Side chain swaps in a minibinder against phosphoheptose isomerase

Let's begin with the surface our binder covers on phosphoheptose isomerase from Colwellia psychrerythraea. It is mostly loops and helix ends, with a nonpolar stretch of leucine, proline and phenylalanine beside a polar patch of histidine, asparagine, arginine and aspartate.

Here is the target: MLEQIKNNFTESIQTQIAASELLGPSIEHAGMMMVQCLLGGNKIISCGNGGSAGHAQHFCAQLLNKYETERPSLPAISLNSDISTITSIANDYQYDEVFSKQIRALGHNGDVLLAISTSGNSRNVVKAIESAVSRDIPIIALTGFDGGDISGLLGEGDVEIRVPSARTSRIQEVHLVVLHSLCEIIDTTLFPQGDS

And here is the starting binder, with 94 residues and three helices: RSAAEERAALEEIEIVKTRFGKPTPEEQLAHVRLSLQLATDTYRSILEYYEGIRSAGRLSESQRAAEQRIRDAFGARLKVLTNAEEILEGQIRL

Structure prediction before any mutation:
Amino acid sequence: MLEQIKNNFTESIQTQIAASELLGPSIEHAGMMMVQCLLGGNKIISCGNGGSAGHAQHFCAQLLNKYETERPSLPAISLNSDISTITSIANDYQYDEVFSKQIRALGHNGDVLLAISTSGNSRNVVKAIESAVSRDIPIIALTGFDGGDISGLLGEGDVEIRVPSARTSRIQEVHLVVLHSLCEIIDTTLFPQGDS
Amino acid sequence: RSAAEERAALEEIEIVKTRFGKPTPEEQLAHVRLSLQLATDTYRSILEYYEGIRSAGRLSESQRAAEQRIRDAFGARLKVLTNAEEILEGQIRL
């Protein structure tokens, strides 16, 4: 068992190294998309399922509260946060619509959707992206595997950050690094610490 | 307002019309007011942050550049939204 635990760390490190060599430009571009969104007086909207729901909420908390340094609250909402909204939409319509219906009510042109799906095939995330596209909301998609159906939905103004792995756990570990990097891009661009 | 400022505000209203299912003028005004409120609240909070730094000392060169970028972006955005609000208010009064 100890050797299996060590192998998990080794595999995670190897996946993160591969990701760092491939994803840097797309992460930087996504971070600047978020900066431009915030400078436009708009907000970040996030969604995901399971562990990616946790990631979506975590990212929004780091904008609303802070990442590492003190700065103003920045506007962000996670579509995973209201259990009454999710359960009522799922009960009265379909679970596939739990994010898309919220985007139709809350999304404005110039917002950014942070859509998180390790497989790229989560039906409710796919529908969220479709609704966001119809509202001129640019997409930042965090994926893995082959990007799934999501990869085919993205246009010129969108970004996919696809982790080079077919193992959900490793993908989620890299997604956390990506999310923290996005927070850092926002913070260093808009709220630099003093120079010396 | 200038002709360029009016064109920018009319473009904002057109975006609202095409992205929100052909809303009535009152619904268009409500969308513009929500955008204006969010942008105003965010801008005010950021300006308070920078004033806090300035009151405790001096802004560094990078901090001054970042504040100026923010002021330019929000200044332009708020002008567009404020002008769009005024145009829509005038339309509804008629």

Every structure and effect I describe comes from comparing computed predictions, and none is measured. Each candidate makes one or more swaps in the best design so far, which I call the parent.

We start on the binder's third helix with A73->L. This variant is predicted to lose a great deal of affinity. Leucine touches target L39 just as alanine does, but binder R69 comes off L39, and binder I46 and Y50 lose target P72 and F191, respectively. I infer that there is little room here, and that extra bulk disturbs the surrounding fit.

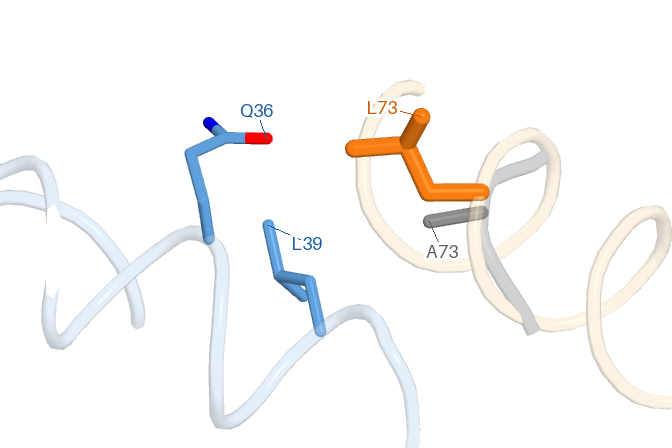
The A73->L swap beside target Q36 and L39, with the old side chain gray, the new one orange and target residues blue. Each close-up shows one of several predicted models, with close polar atoms joined by dashes; the discussion ignores those that don't recur across predictions.

Next come S2->T, I46->L and A73->S together. Placed in the parent, they seem favorable to predicted binding. Binder position 2 has no steady target contact either way, and L46, on the second helix, meets target P72 and F191 as isoleucine does. S73 stays against target L39 and adds a hydrogen bond to its backbone. A small hydroxyl plausibly suits that spot, though no single swap can take the credit. All three carry forward.

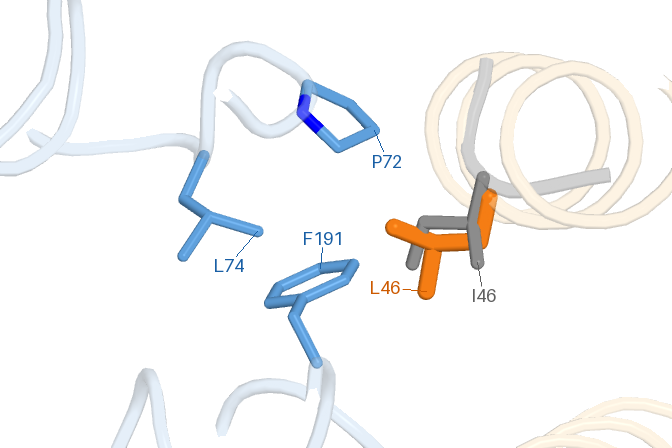
The I46->L swap beside target P72, L74 and F191.

Now take R69->V, on the third helix. This form is expected to grip the target about as tightly as the parent. Both side chains lean on target L39, which suggests that valine can stand in for the hydrocarbon part of arginine. The parent stays.

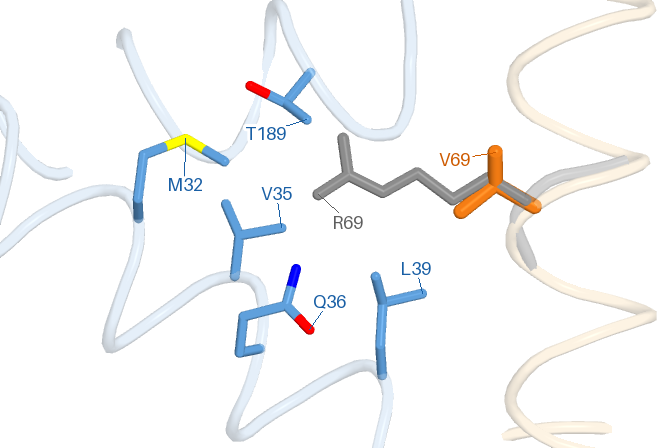
The R69->V swap among target M32, V35, Q36, L39 and T189.

Further along that helix is F74->D. This variant is predicted to bind far less tightly than the parent. Phenylalanine covers target L39 and G41, whereas aspartate finds no lasting partner, and binder E12 and I15 lose target N109 as well. A short, charged group is probably a poor replacement for a ring on this nonpolar surface.

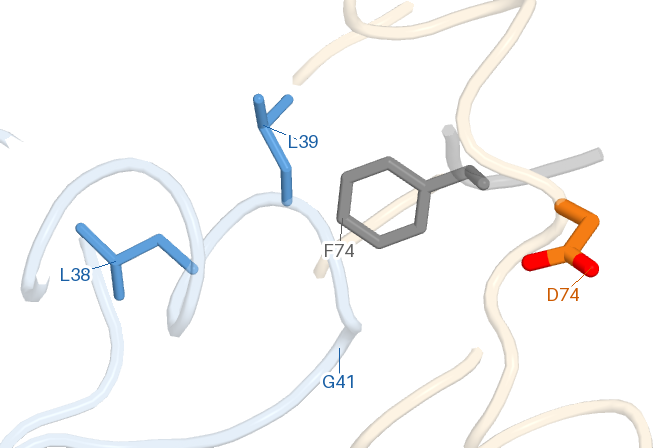
The F74->D swap beside target L38, L39 and G41.

On the first helix we have R19->K, and the binder gains predicted affinity. The parent's arginine rests against target R135 and D136, with a hydrogen bond from its own backbone to R135. Lysine keeps both neighbors and trades that bond for a salt bridge to D136. Since the charge is unchanged, the smaller side chain may simply meet the aspartate more comfortably. K19 joins the parent.

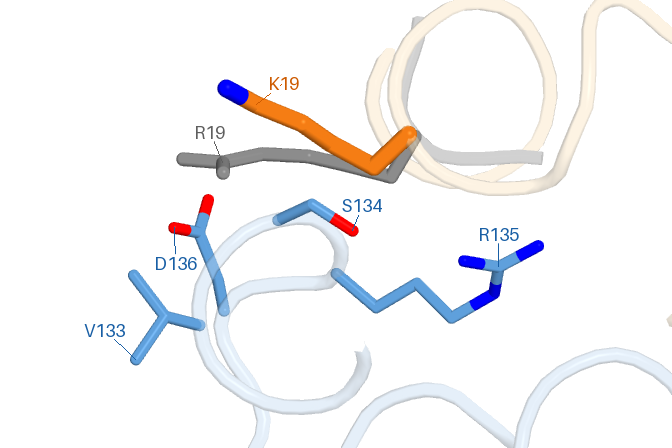
The R19->K swap beside target V133, S134, R135 and D136.

We return to R69->V, now in the lysine-bearing parent, where it seems inconsequential for predicted binding. Valine again preserves the contact with target L39, while a few contacts elsewhere come and go. We keep arginine.

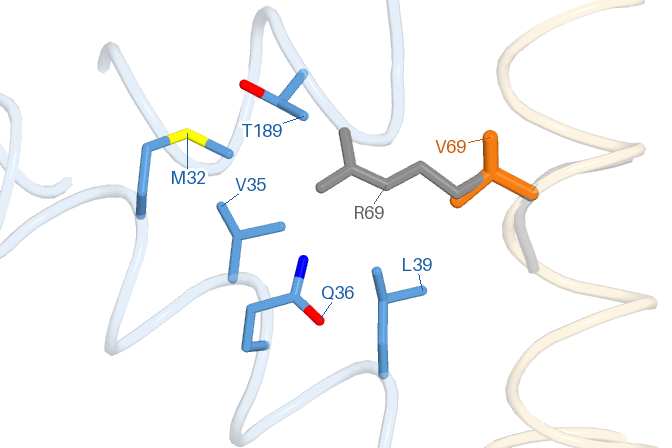
The R69->V swap with target M32, V35, Q36, L39 and T189.

At the start of the third helix comes S62->K. In the model, this form holds on about as tightly as the parent. Serine touches target P192 and hydrogen bonds to D195, while lysine keeps only P192. Those bonds to the target's tail apparently count for little, perhaps because water competes for them. The parent stands.

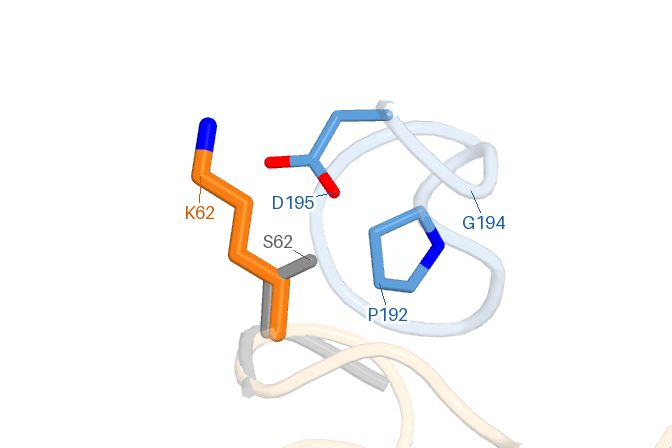
The S62->K swap beside target P192, G194 and D195.

Back on the first helix, the I15->A variant is computed to bind less tightly than the parent. Alanine still reaches target N109, but binder E12 loses its hydrogen bond there, and binder K17 displaces K19 at target R135 and D136. The larger isoleucine may help hold this helix in position.

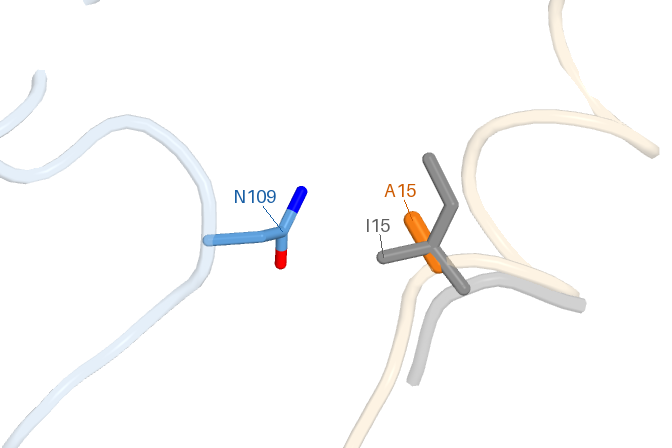
The I15->A swap beside target N109.

With S62->H, the binder roughly keeps its predicted affinity. Like lysine, histidine retains target P192 and gives up serine's hydrogen bonds to D195. That supports the idea of a tolerant position, and we leave the parent as it is.

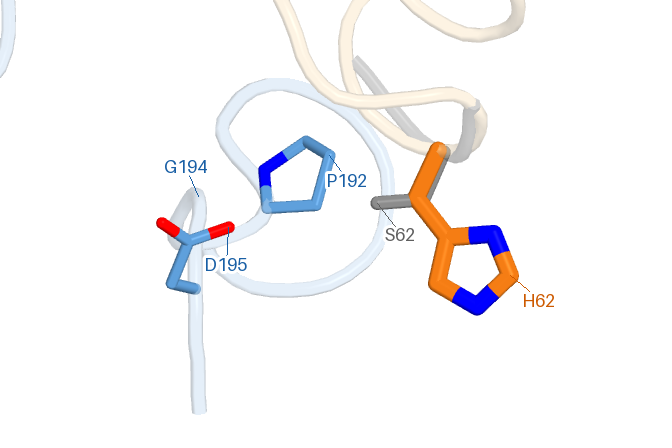
The S62->H swap beside target P192, G194 and D195.

Now combine L34->E and S45->D, both on the second helix, with S62->K. The set appears unfavorable to predicted binding. E34 keeps leucine's contact with target H108 and adds a hydrogen bond, position 45 only grazes target P72 either way, and K62 drops the bonds to target D195. Binder K19 also loses target R135 and D136. Since S62->K alone changes little, I suspect one or both new acids, but we cannot separate them.

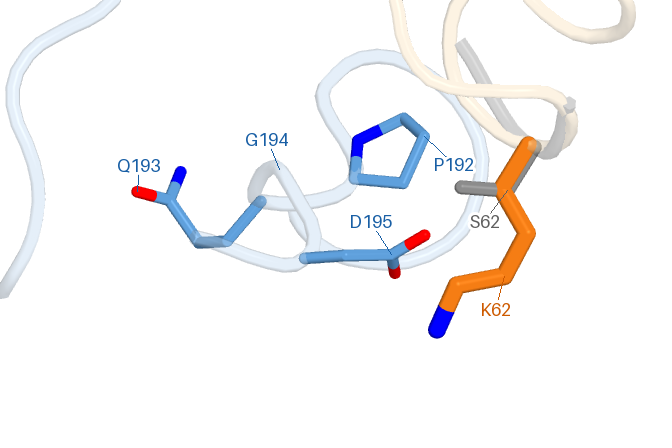
The S62->K swap beside target P192, Q193, G194 and D195.

What about S62->T? The modelled grip is about as tight as the parent's. Threonine has a hydroxyl too, and it preserves both the contact with target P192 and the hydrogen bonds to D195. Its extra methyl brings no evident benefit, so serine stays.

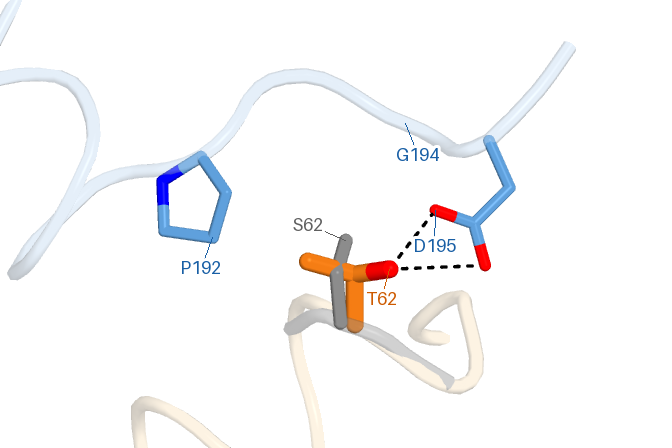
The S62->T swap beside target P192, G194 and D195.

The next candidate carries F20->N, Y49->W and S73->F. It is predicted to bind far less tightly than the parent. F20, in the loop after the first helix, lies across target G107, H108, N109 and R135, and asparagine holds none of them. W49, on the second helix, keeps target P72 and F191 but loses R71. F73 touches target Q36 and L39 but lacks serine's hydrogen bond. The whole binder shifts, and lost packing, added bulk or both could be responsible.

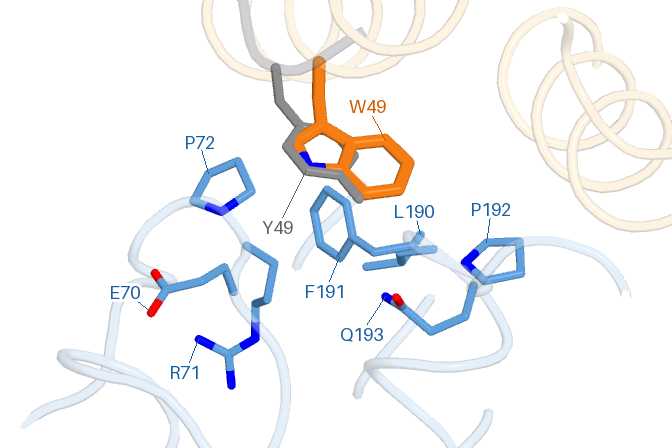
The Y49->W swap among target residues including R71, P72 and F191.

Consider S35->L, Y50->A and R69->Y together. Predicted affinity falls steeply. In the parent, S35 and Y50 on the second helix hydrogen bond to target H108 and the backbone of L190, respectively, and R69 touches target L39. Neither leucine nor alanine has a hydroxyl for such bonds, but the candidate cannot be placed reliably on the target, so contacts cannot tell us which swap matters.

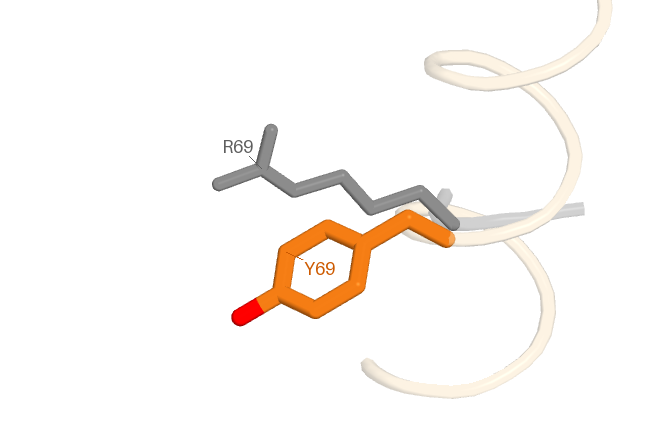
The R69->Y swap, with the parent laid onto the candidate's pose and no target residues drawn.

Then we have Y49->L on its own, which seems strongly unfavorable to predicted binding. Tyrosine sits against target R71, P72 and F191, and with leucine no trustworthy bound arrangement emerges. Aromatic rings stack well against proline and phenylalanine, so my inference is that this site needs something like tyrosine's flat shape as well as nonpolar surface.

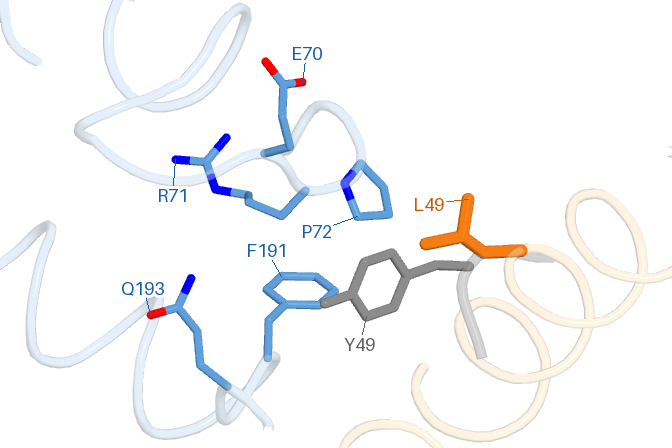
The Y49->L swap beside target E70, R71, P72, F191 and Q193.

Turning to K19->N, we find a form expected to grip about as tightly as the parent. Asparagine stays against target R135, bonds to it through the binder's backbone, and replaces the salt bridge to D136 with a hydrogen bond. A neutral polar partner for that aspartate apparently serves about as well. Lysine remains.

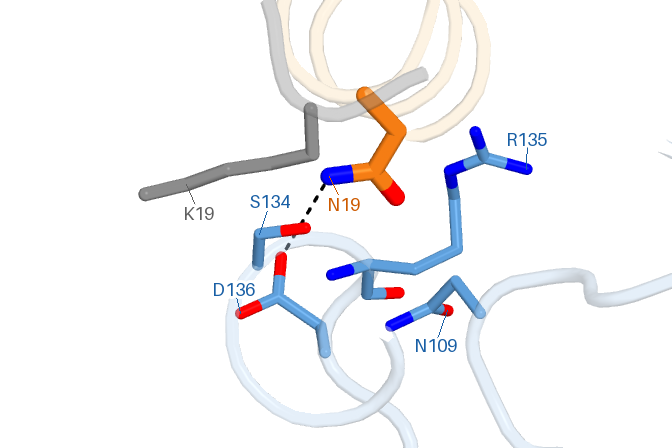
The K19->N swap beside target N109, S134, R135 and D136.

On the second helix, the L34->S variant is predicted to bind slightly more tightly than the parent. Leucine only rests against target H108, while serine also hydrogen bonds to it. Binder S35 loses its own bond to H108, and binder H31 gains one to the backbone of target N109. That exchange may be why the gain is small. S34 carries forward.

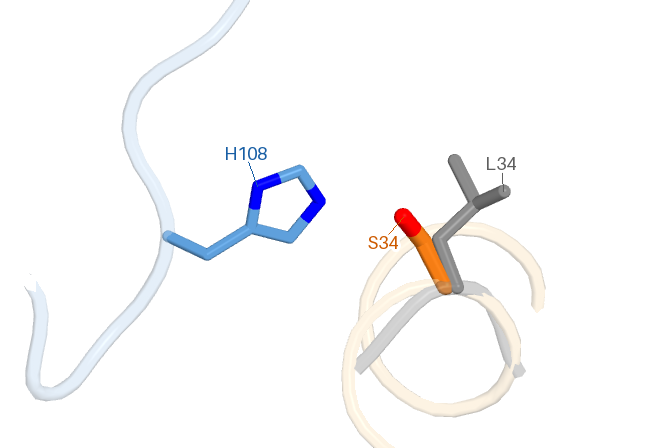
The L34->S swap beside target H108.

Now we make K19->Y, H31->T and R77->Y, one on each helix. This variant loses much of its predicted affinity. Y19 leaves target R135 and D136 for R104. T31 keeps target H108 but loses the bond to N109. Y77 touches target G40 and G41, without arginine's hydrogen bonds to the backbones of G40 and N109. Losing those polar contacts is a plausible cause, though we cannot divide the blame.

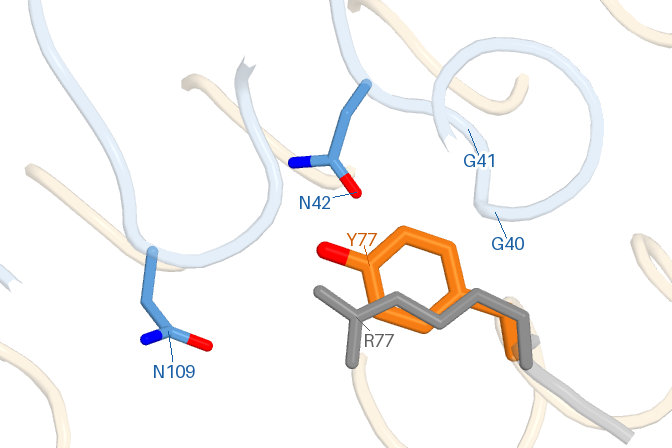
The R77->Y swap beside target G40, G41, N42 and N109.

Take H31->Y by itself. In the parent, it looks unfavorable to predicted binding. Tyrosine keeps histidine's contacts with target H108 and the N109 backbone, and even adds a hydrogen bond to N109. However, binder E12 loses target N109, K19 loses target R135, and F20 loses target G107. The larger ring may win its bond at the expense of its neighbors, and histidine stays.

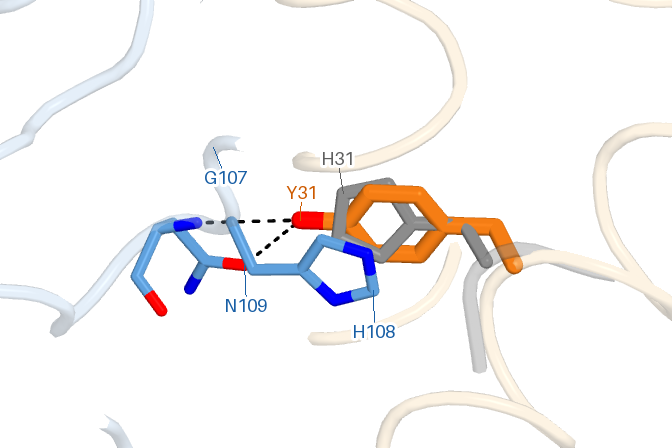
The H31->Y swap beside target G107, H108 and N109.

The best design overall therefore carries S2->T, R19->K, L34->S, I46->L and A73->S. It ranks far above the start in predicted binding, and its interface is modelled with confidence.

Here is its sequence: RTAAEERAALEEIEIVKTKFGKPTPEEQLAHVRSSLQLATDTYRSLLEYYEGIRSAGRLSESQRAAEQRIRDSFGARLKVLTNAEEILEGQIRL

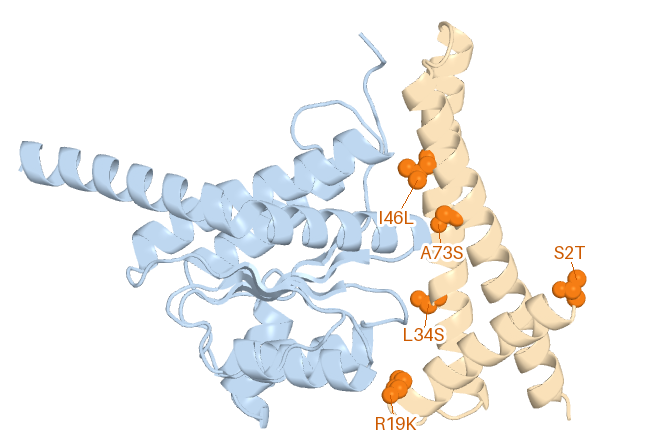
The final complex, with the target pale blue, the binder pale orange and the side chains that differ from the start as orange spheres.

So what does this target want? The predictions favor aromatic anchors, with binder Y49 against target R71, P72 and F191, and binder F74 over target L39 and G41. Nearby, they favor a small residue at binder position 73, where serine can reach the target backbone, and the best design has leucine at 46. At the polar patch, they favor isoleucine over alanine at 15, lysine or asparagine at 19 facing target D136, histidine over tyrosine at 31, and, slightly, serine at 34 facing target H108. Binder F20, Y50 and R77 look worth keeping, although each is changed only alongside other swaps.

Binder position 62 tolerates varied polar side chains, and 69 accepts arginine or valine. The predictions argue against bulk at 73, an acid at 74 and leucine at 49, and against adding a hydrogen bond that costs the neighboring residues their contacts.